The starting design was an antibody Fv that sat against a DUF427 domain-containing protein, with CDR-H3 in the middle of the interface and the other contacts spread to either side. All structures and binding effects described here were predicted by computer, not measured in a laboratory.

Target: MSTGHRITIEQGTEHVRVVRDGQTIAESHSPLLLRETGCPVRYYLPPEDVRTELLTPSDTSTHCPFKGDASYWSLAGAPDLVWAYPTPKAEVAQVKDHFCFYDTEVVAA

Starting design: VH: QVQLVQSGAEVKKPGASVKVSCKASGYNFNYKAINWVRQAPGQGLEWIGWIIPGSGETKYNEKFKGRVTMTRDTSISTAYMELSRLRSDDTAVYYCATSKIPNPRDLAYWGQGTLVTVSS VL: DIQMTQSPSSLSASVGDRVTITCKASQNIYEVLAWFQQKPGKAPKALIYSTSYLYSGVPSRFSGSGSGTDFTLTISSLQPEDFATYYCQQYMSLPFTFGQGTKLEIK

Folding the sequences together gives this model.
Amino acid sequence: MSTGHRITIEQGTEHVRVVRDGQTIAESHSPLLLRETGCPVRYYLPPEDVRTELLTPSDTSTHCPFKGDASYWSLAGAPDLVWAYPTPKAEVAQVKDHFCFYDTEVVAA
Amino acid sequence: QVQLVQSGAEVKKPGASVKVSCKASGYNFNYKAINWVRQAPGQGLEWIGWIIPGSGETKYNEKFKGRVTMTRDTSISTAYMELSRLRSDDTAVYYCATSKIPNPRDLAYWGQGTLVTVSS
Amino acid sequence: DIQMTQSPSSLSASVGDRVTITCKASQNIYEVLAWFQQKPGKAPKALIYSTSYLYSGVPSRFSGSGSGTDFTLTISSLQPEDFATYYCQQYMSLPFTFGQGTKLEIK
């Protein structure tokens, strides 16, 4: 899709941390950086950097015509705060099963 | 629950400027673009542009480039659209709208609208 | 810019009728089309995104179909609260553009 909508994905080296109620939920030095027209930069975290035992699967699903179907997880007291694309469209295949968090903090060294 | 609340109606003379505000609540303001759309009386809808609050990045419909400025204040979760050198055909209801995360571009949630009347 | 053309411009129907509104794009927008309902004095309400996906809280009597350049909004059993103006919108390319609207009157 080249007509004014652009998605790029790059392997980042940023230190990214997700903290909620004083608890670190995820922390990565290897986030994927997804840049998309009309969106802020999104950090997609590899599953090994995420405390997945703290995530509760949700029945929520949404469709993006550019990325595919998103699945959601809830975090204690915060519904649908986390999403991933289990079967992403080919042009964004790199994000498969990476988690994206609402309120991802980039930590300064 | 996502909510967008806009500033009140304005009456302006030709050549003046207007600045409309859109206060967001119920989501992280930095994470969704704020779009601006207008509707002249008895007419259809016209997209003006968007701002990404986190970065301040903007895109404007070329029809308005040079006359429109979109800004935001992240400390109060508020987006602004300023239209300068107003003409009578700028009389319209101005709406802000935002997407449903993670969708980037749909206009899922709308403010109540702000009537701007430009008359001599 | 991508021009969106709706048909018909206005329509009268009875409660319980099946209503169909069409939207044609001047170039391929794939599935990247939304439908909105607007009542007098109110902001547009989003009904459908990506051609056929209903937003939460939208009644199941609304459905969308199509691809490429030709799209359809269907109301399977018209209700009194469905009188409104309906707009299609492409969000494939900037600038985003809307159809001219279809006014639906209930009789």

Numbering is sequential along each chain, and residues without a VH or VL prefix are the target's. CDR-H3 reached His5, Cys39, His63, Tyr72 and Trp83. CDR-H1 lay against Arg42 and Tyr102, CDR-H2 covered the loop from Thr37 to Pro40, and VL gathered around His63, Pro65 and Phe66. Each variant was compared with the template, the best design up to that point.

VH Tyr31Asp, in CDR-H1, was predicted to strengthen binding and became the template. The aspartate kept the tyrosine's backbone hydrogen bond to Arg42 and its packing on Tyr102, but lost the bond to the Thr104 backbone. Nearby, VH Asn28 let go of Tyr102, while VH Ile101 traded its bond to Tyr72 for packing on Thr62. A negative charge near Arg42 may have helped, despite the like charge of Asp103.

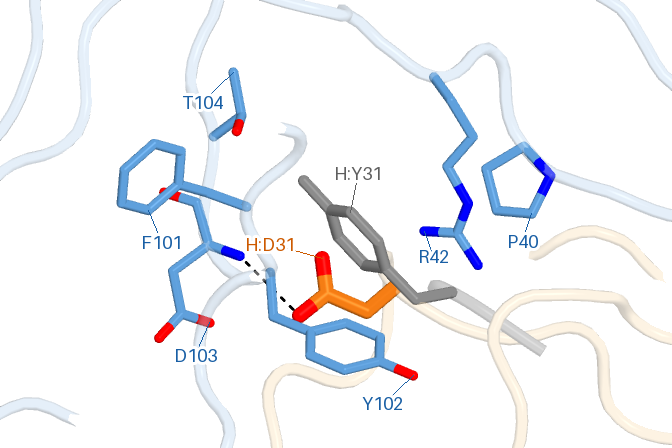
VH Tyr31Asp beside Arg42, Tyr102 and Asp103, with the old side chain gray, the new one orange and target residues blue. Only one of the repeated predictions is pictured each time, with dashes for its possible hydrogen bonds; some don't hold up in repeat predictions, and the text doesn't count them.

VL Glu31Arg, in CDR-L1, came out behind in the prediction. The glutamate had hydrogen-bonded to His63, packed on Pro65 and formed a salt bridge with Lys89. Arginine made no lasting contact, plausibly because it brought a positive charge toward that lysine.

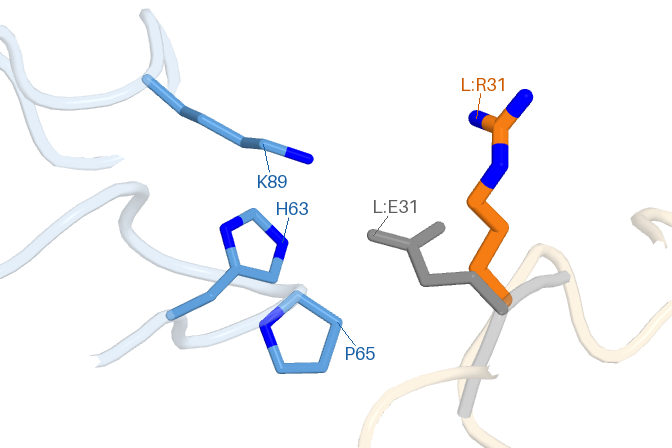
VL Glu31Arg with His63, Pro65 and Lys89.

VH Asp31Thr was predicted to weaken binding. Threonine preserved the Arg42 bond and Tyr102 packing and removed the like charge beside Asp103, which suggested that the carboxylate was worth more than that repulsion cost.

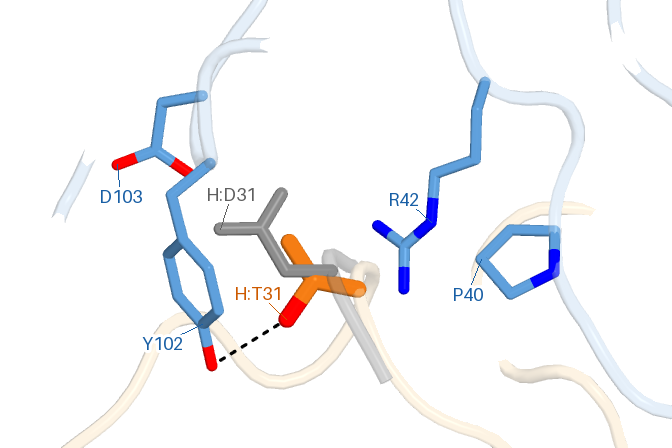
VH Asp31Thr with Arg42, Tyr102 and Asp103.

Together, VH Ile101Val in CDR-H3 and VL Tyr49Ala in the framework fell behind in the prediction. Where isoleucine had packed on Thr62, valine met Trp83 and Tyr102 and made a backbone bond to Tyr72. Alanine lost the tyrosine's packing on His63 and its hydrogen bond to that residue's backbone. Neither swap could be blamed individually.

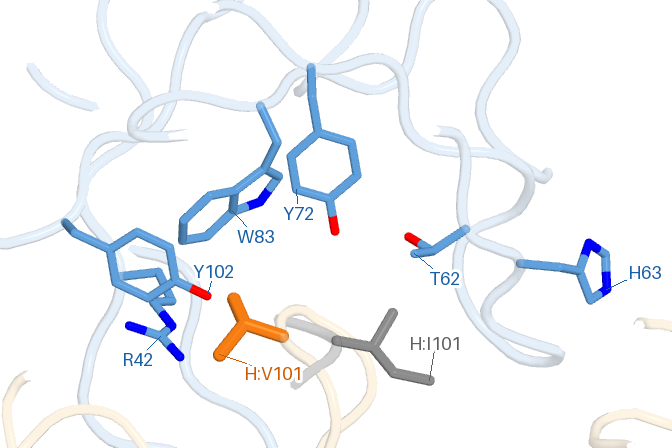
VH Ile101Val with Thr62, Tyr72, Trp83 and Tyr102.

On its own, VL Tyr49Val also weakened predicted binding. Valine lost both interactions with His63, although VL Tyr91 picked up Pro65. A short, branched side chain may have filled this framework position poorly.

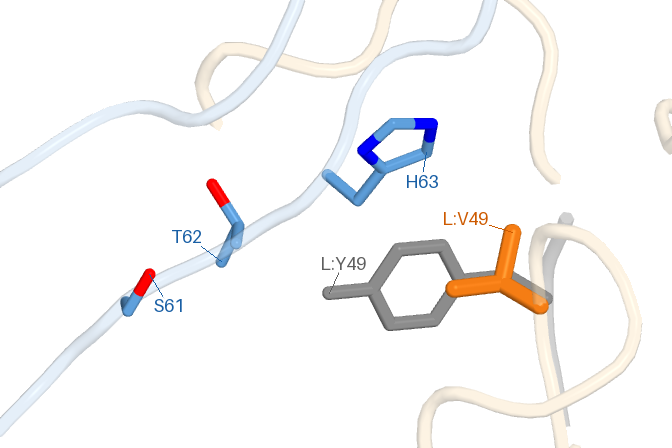
VL Tyr49Val with Ser61, Thr62 and His63.

Pairing VH Pro102Arg in CDR-H3 with VL Tyr53Val in CDR-L2 was predicted to weaken binding greatly. The proline had rested on Trp83 and the tyrosine on His63. The variant could not be placed reliably on the target, so its contacts offered no explanation.

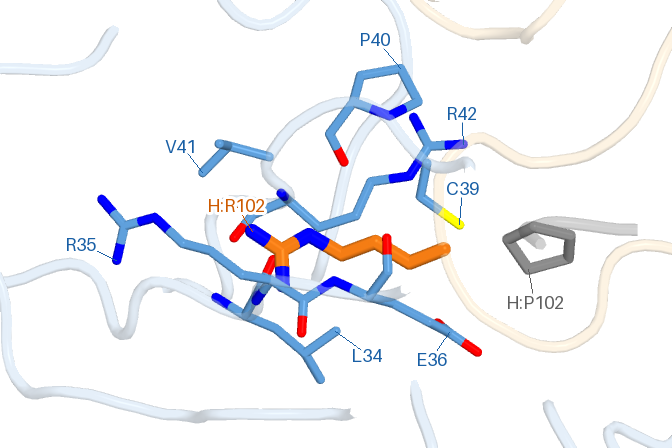
VH Pro102Arg, laid onto the earlier design's pose, with Glu36, Cys39, Pro40 and Arg42.

The variant carrying VH Pro104Gly and VL Tyr53Glu came out behind in the prediction. This CDR-H3 proline had packed on Gly38 and Cys39, whereas glycine only grazed Cys39, and VH Arg105 lost its hydrogen bond to His5. The glutamate still lay against His63. Glycine may have loosened the loop, though either swap could have been responsible.

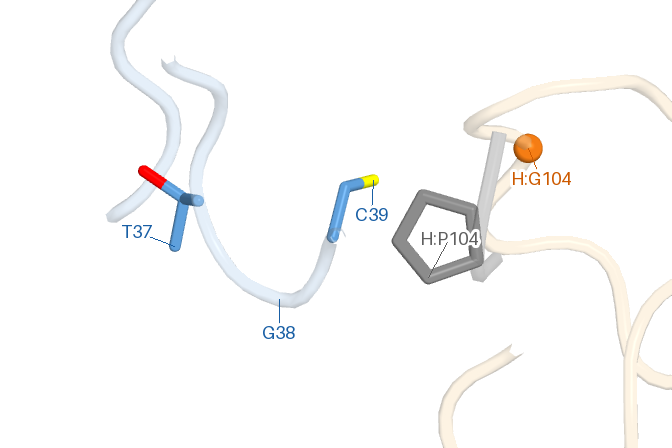
VH Pro104Gly with Thr37, Gly38 and Cys39.

Predicted binding also weakened with VH Ile52Val and VH Ile101Thr. In CDR-H2, the shorter valine kept Gly38 and Pro40 but no longer reached Cys39, while the threonine still packed on Thr62. Both swaps trimmed hydrophobic surface, a possible cost that a new salt bridge from VH Asp31 to Arg42 did not offset.

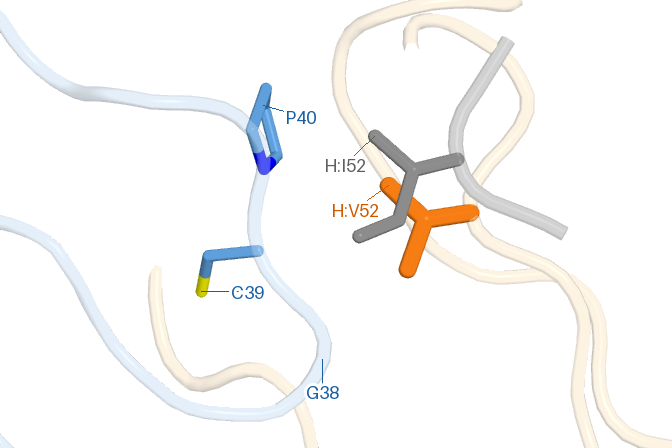
VH Ile52Val with Gly38, Cys39 and Pro40.

VH Asp31Leu finished far behind in the prediction. Leucine retained the Arg42 bond and Tyr102 packing, so the contacts did not explain the size of the drop. A hydrophobic side chain may simply have been ill suited to a spot between charged residues.

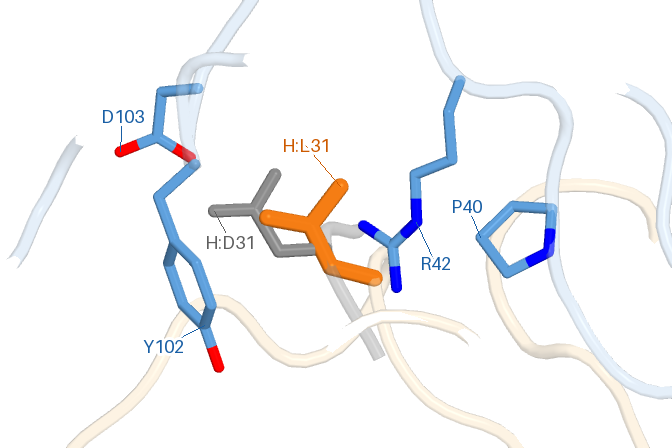
VH Asp31Leu with Pro40, Arg42, Tyr102 and Asp103.

Combining VH Asp31Gln with VL Glu31Leu was predicted to weaken binding severely. The swaps removed the acids near Arg42 and Lys89 at once, but with no dependable model of the complex, their separate effects were unknown.

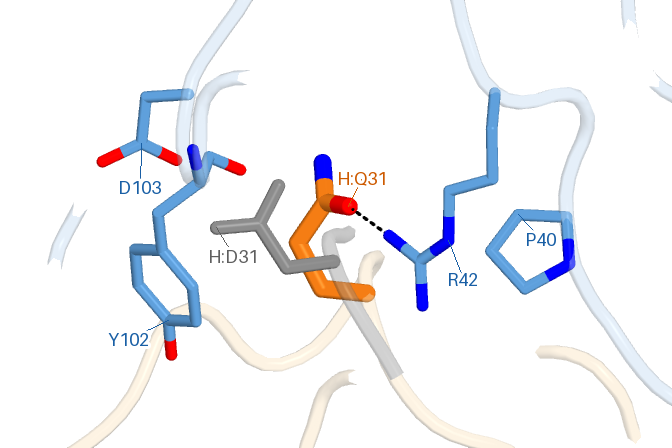
VH Asp31Gln with Pro40, Arg42, Tyr102 and Asp103.

Two CDR-H3 swaps, VH Pro102Phe and VH Arg105Leu, left the design behind in the prediction. Phenylalanine packed on Thr62 and Tyr72 in place of the proline's Trp83, and VH Ile101 moved from Thr62 to Tyr102. Leucine lost the arginine's hydrogen bond to His5 but packed on His5, Thr37 and Gly38. The added packing may not have repaid the loss of a loop-stiffening proline.

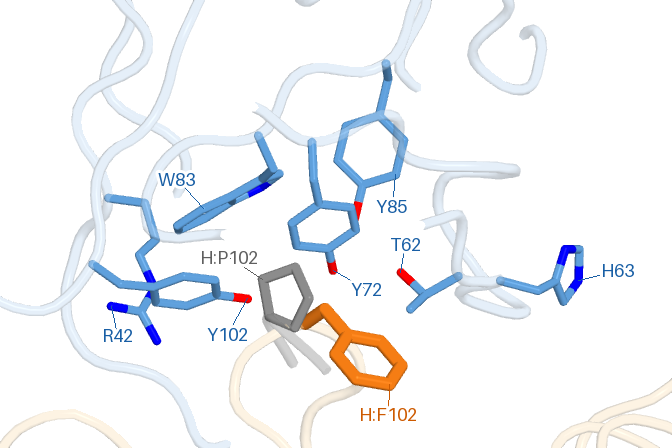
VH Pro102Phe with Thr62, Tyr72 and Trp83.

VH Trp50Tyr with VH Arg105Trp came out ahead in the prediction, and both entered the template. In CDR-H2, tyrosine gave up the old packing on Thr37, stayed on Gly38 and added a hydrogen bond to its backbone. Where arginine had engaged only His5, the new tryptophan spread over Gly4, His5, Thr37 and Gly38 and bonded to the Thr37 backbone. Glycines leave the main chain accessible, which probably suited flat rings bearing hydrogen-bond donors, though the credit belonged to the pair.

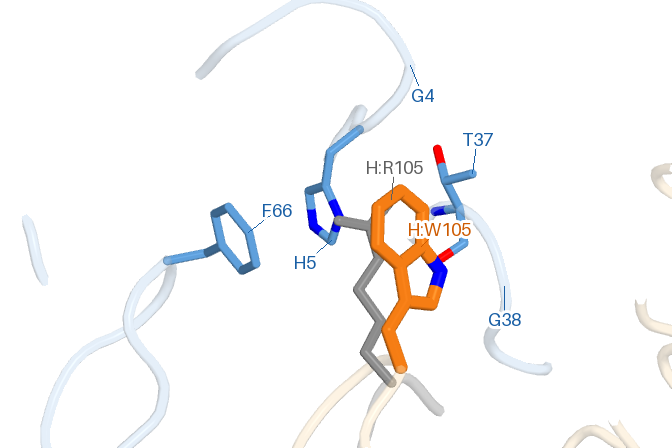
VH Arg105Trp with Gly4, His5, Thr37 and Gly38.

VL Tyr49Leu left predicted binding about the same and was not kept. Like valine, leucine made no stable target contact, and VH Trp105 also lost its bond to Thr37. The tyrosine's hold on His63 therefore seemed dispensable in this template, perhaps provided the replacement had enough bulk.

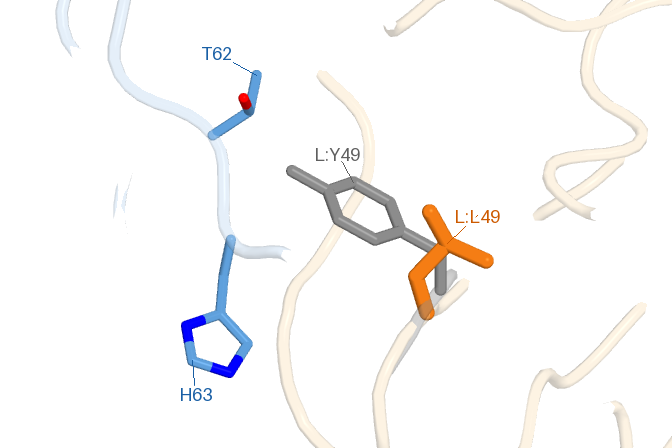
VL Tyr49Leu with Thr62 and His63.

VH Asn103His, in CDR-H3, was predicted to strengthen binding and was carried forward. The asparagine had only brushed His63 and Cys64 in this template. Histidine packed on both, and also packed on and hydrogen-bonded to Thr62 and Tyr85, so its larger polar ring seemed to fill the site more fully.

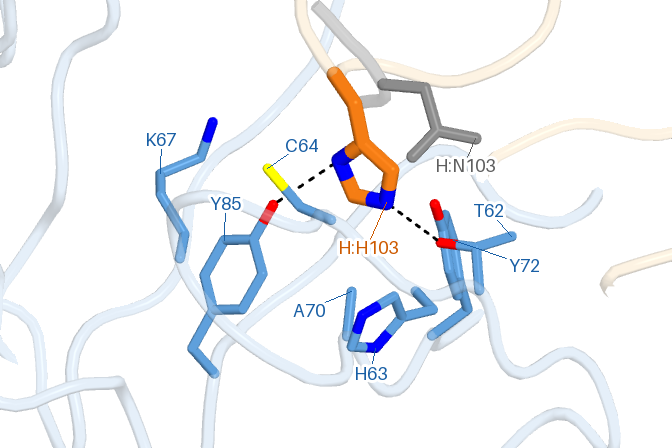
VH Asn103His with Thr62, His63, Cys64 and Tyr85.

VH Lys32Arg with VL Ser50Arg made little difference to predicted binding, and the template stayed. The CDR-H1 arginine, like the lysine, only skimmed Pro40 and Tyr102. In CDR-L2, arginine turned the serine's faint contact into packing on His63, Cys64 and Pro65 and a salt bridge with Asp69. Those gains may have been cancelled by its closeness to Lys89 and by VL Glu31 slipping off Pro65.

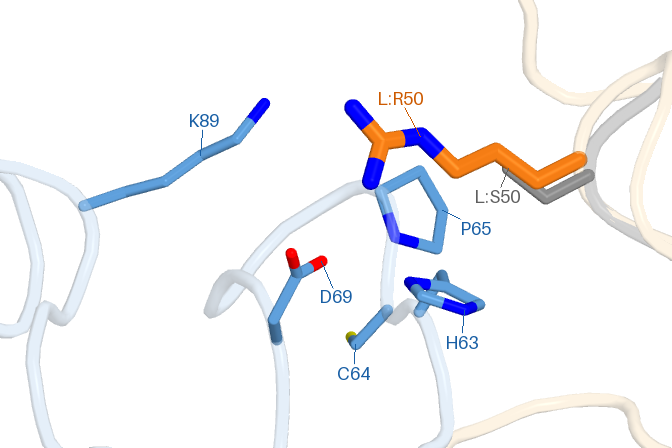
VL Ser50Arg with His63, Pro65, Asp69 and Lys89.

VH His103Asn together with VL Tyr91Asn moved ahead in the prediction and became the template. The restored VH asparagine gave up Thr62 and Tyr85, bonded to the His63 backbone and packed on Cys64. In CDR-L3, the tyrosine had scarcely met Pro65 and Phe66, and its replacement made no persistent contact. VH Pro102 left Tyr72 and gained a backbone bond to Lys67, while VL Glu31 lost its Lys89 salt bridge. Since this variant differed from an earlier, outperformed template only by VL Tyr91Asn, that swap probably drove the gain, perhaps by giving CDR-H3 room to settle.

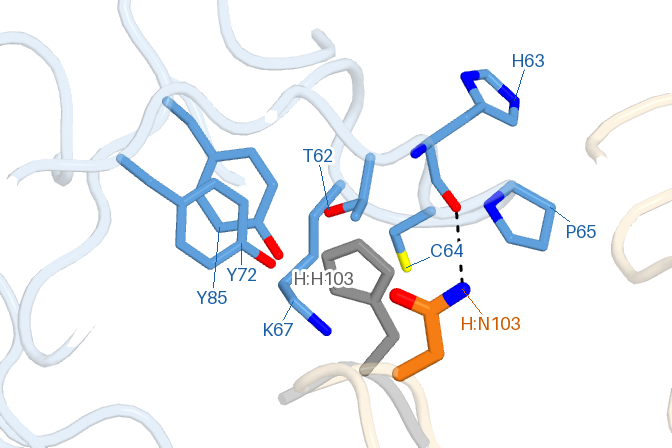
VH His103Asn with Thr62, His63, Cys64 and Tyr85.

VH Ile101Leu with VL Gln27Ile was predicted to weaken binding. Leucine kept the Thr62 packing, but the CDR-L1 isoleucine lost the glutamine's contact with Met1. The VH Pro102 bond to Lys67 disappeared, and VH Pro104 and VL Met92 both left Phe66. These losses may have outweighed the return of the Lys89 salt bridge.

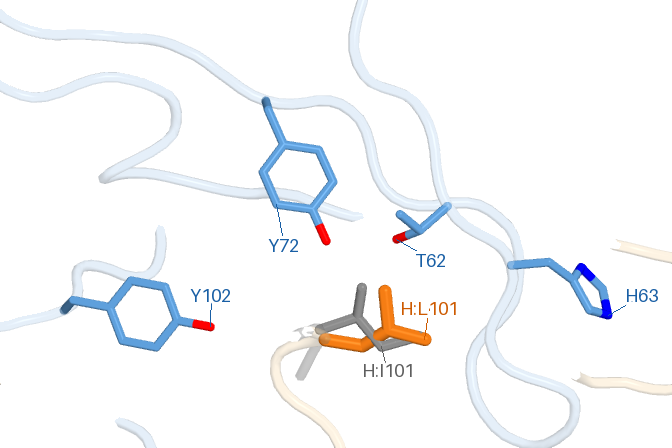
VH Ile101Leu with Thr62, His63, Tyr72 and Tyr102.

The best design thus carried VH Tyr31Asp, VH Trp50Tyr, VH Arg105Trp and VL Tyr91Asn. It came out far ahead of the start in the prediction, with a confidently modelled interface.

Final design: VH: QVQLVQSGAEVKKPGASVKVSCKASGYNFNDKAINWVRQAPGQGLEWIGYIIPGSGETKYNEKFKGRVTMTRDTSISTAYMELSRLRSDDTAVYYCATSKIPNPWDLAYWGQGTLVTVSS VL: DIQMTQSPSSLSASVGDRVTITCKASQNIYEVLAWFQQKPGKAPKALIYSTSYLYSGVPSRFSGSGSGTDFTLTISSLQPEDFATYYCQQNMSLPFTFGQGTKLEIK

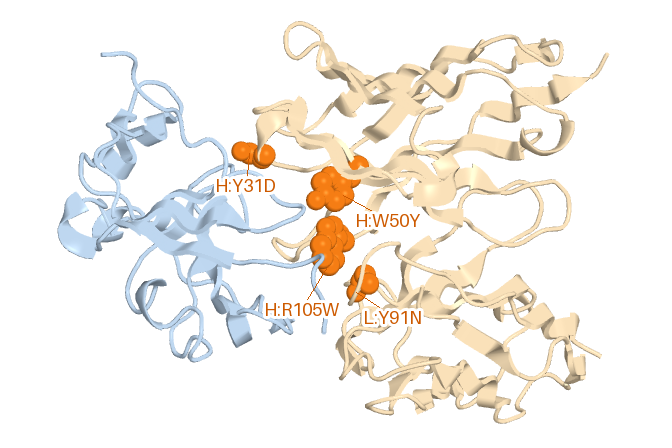
The final complex, with the target pale blue, the binder pale orange and side chains that differ from the start as orange spheres.

For this target, the predictions favored aspartate at VH 31, near Arg42 and Tyr102, over tyrosine, threonine and especially leucine. Along the Thr37 to Pro40 loop and neighboring His5, they favored the pairing of VH Tyr50 and VH Trp105, aromatics able to reach exposed backbone, alongside VH Ile52. In CDR-H3 they favored keeping VH Ile101 against Thr62 and the prolines at VH 102 and 104, although these were only changed in paired swaps. VH 103 accommodated a polar side chain beside His63 and Cys64, with asparagine in the best design. Around His63 and Pro65, the preferred arrangement was glutamate at VL 31, tyrosines at VL 49 and 53, and a smaller asparagine at VL 91. The changes to avoid were arginine at VL 31 near Lys89, a short side chain at VL 49 and, above all, loss of the acid at VH 31.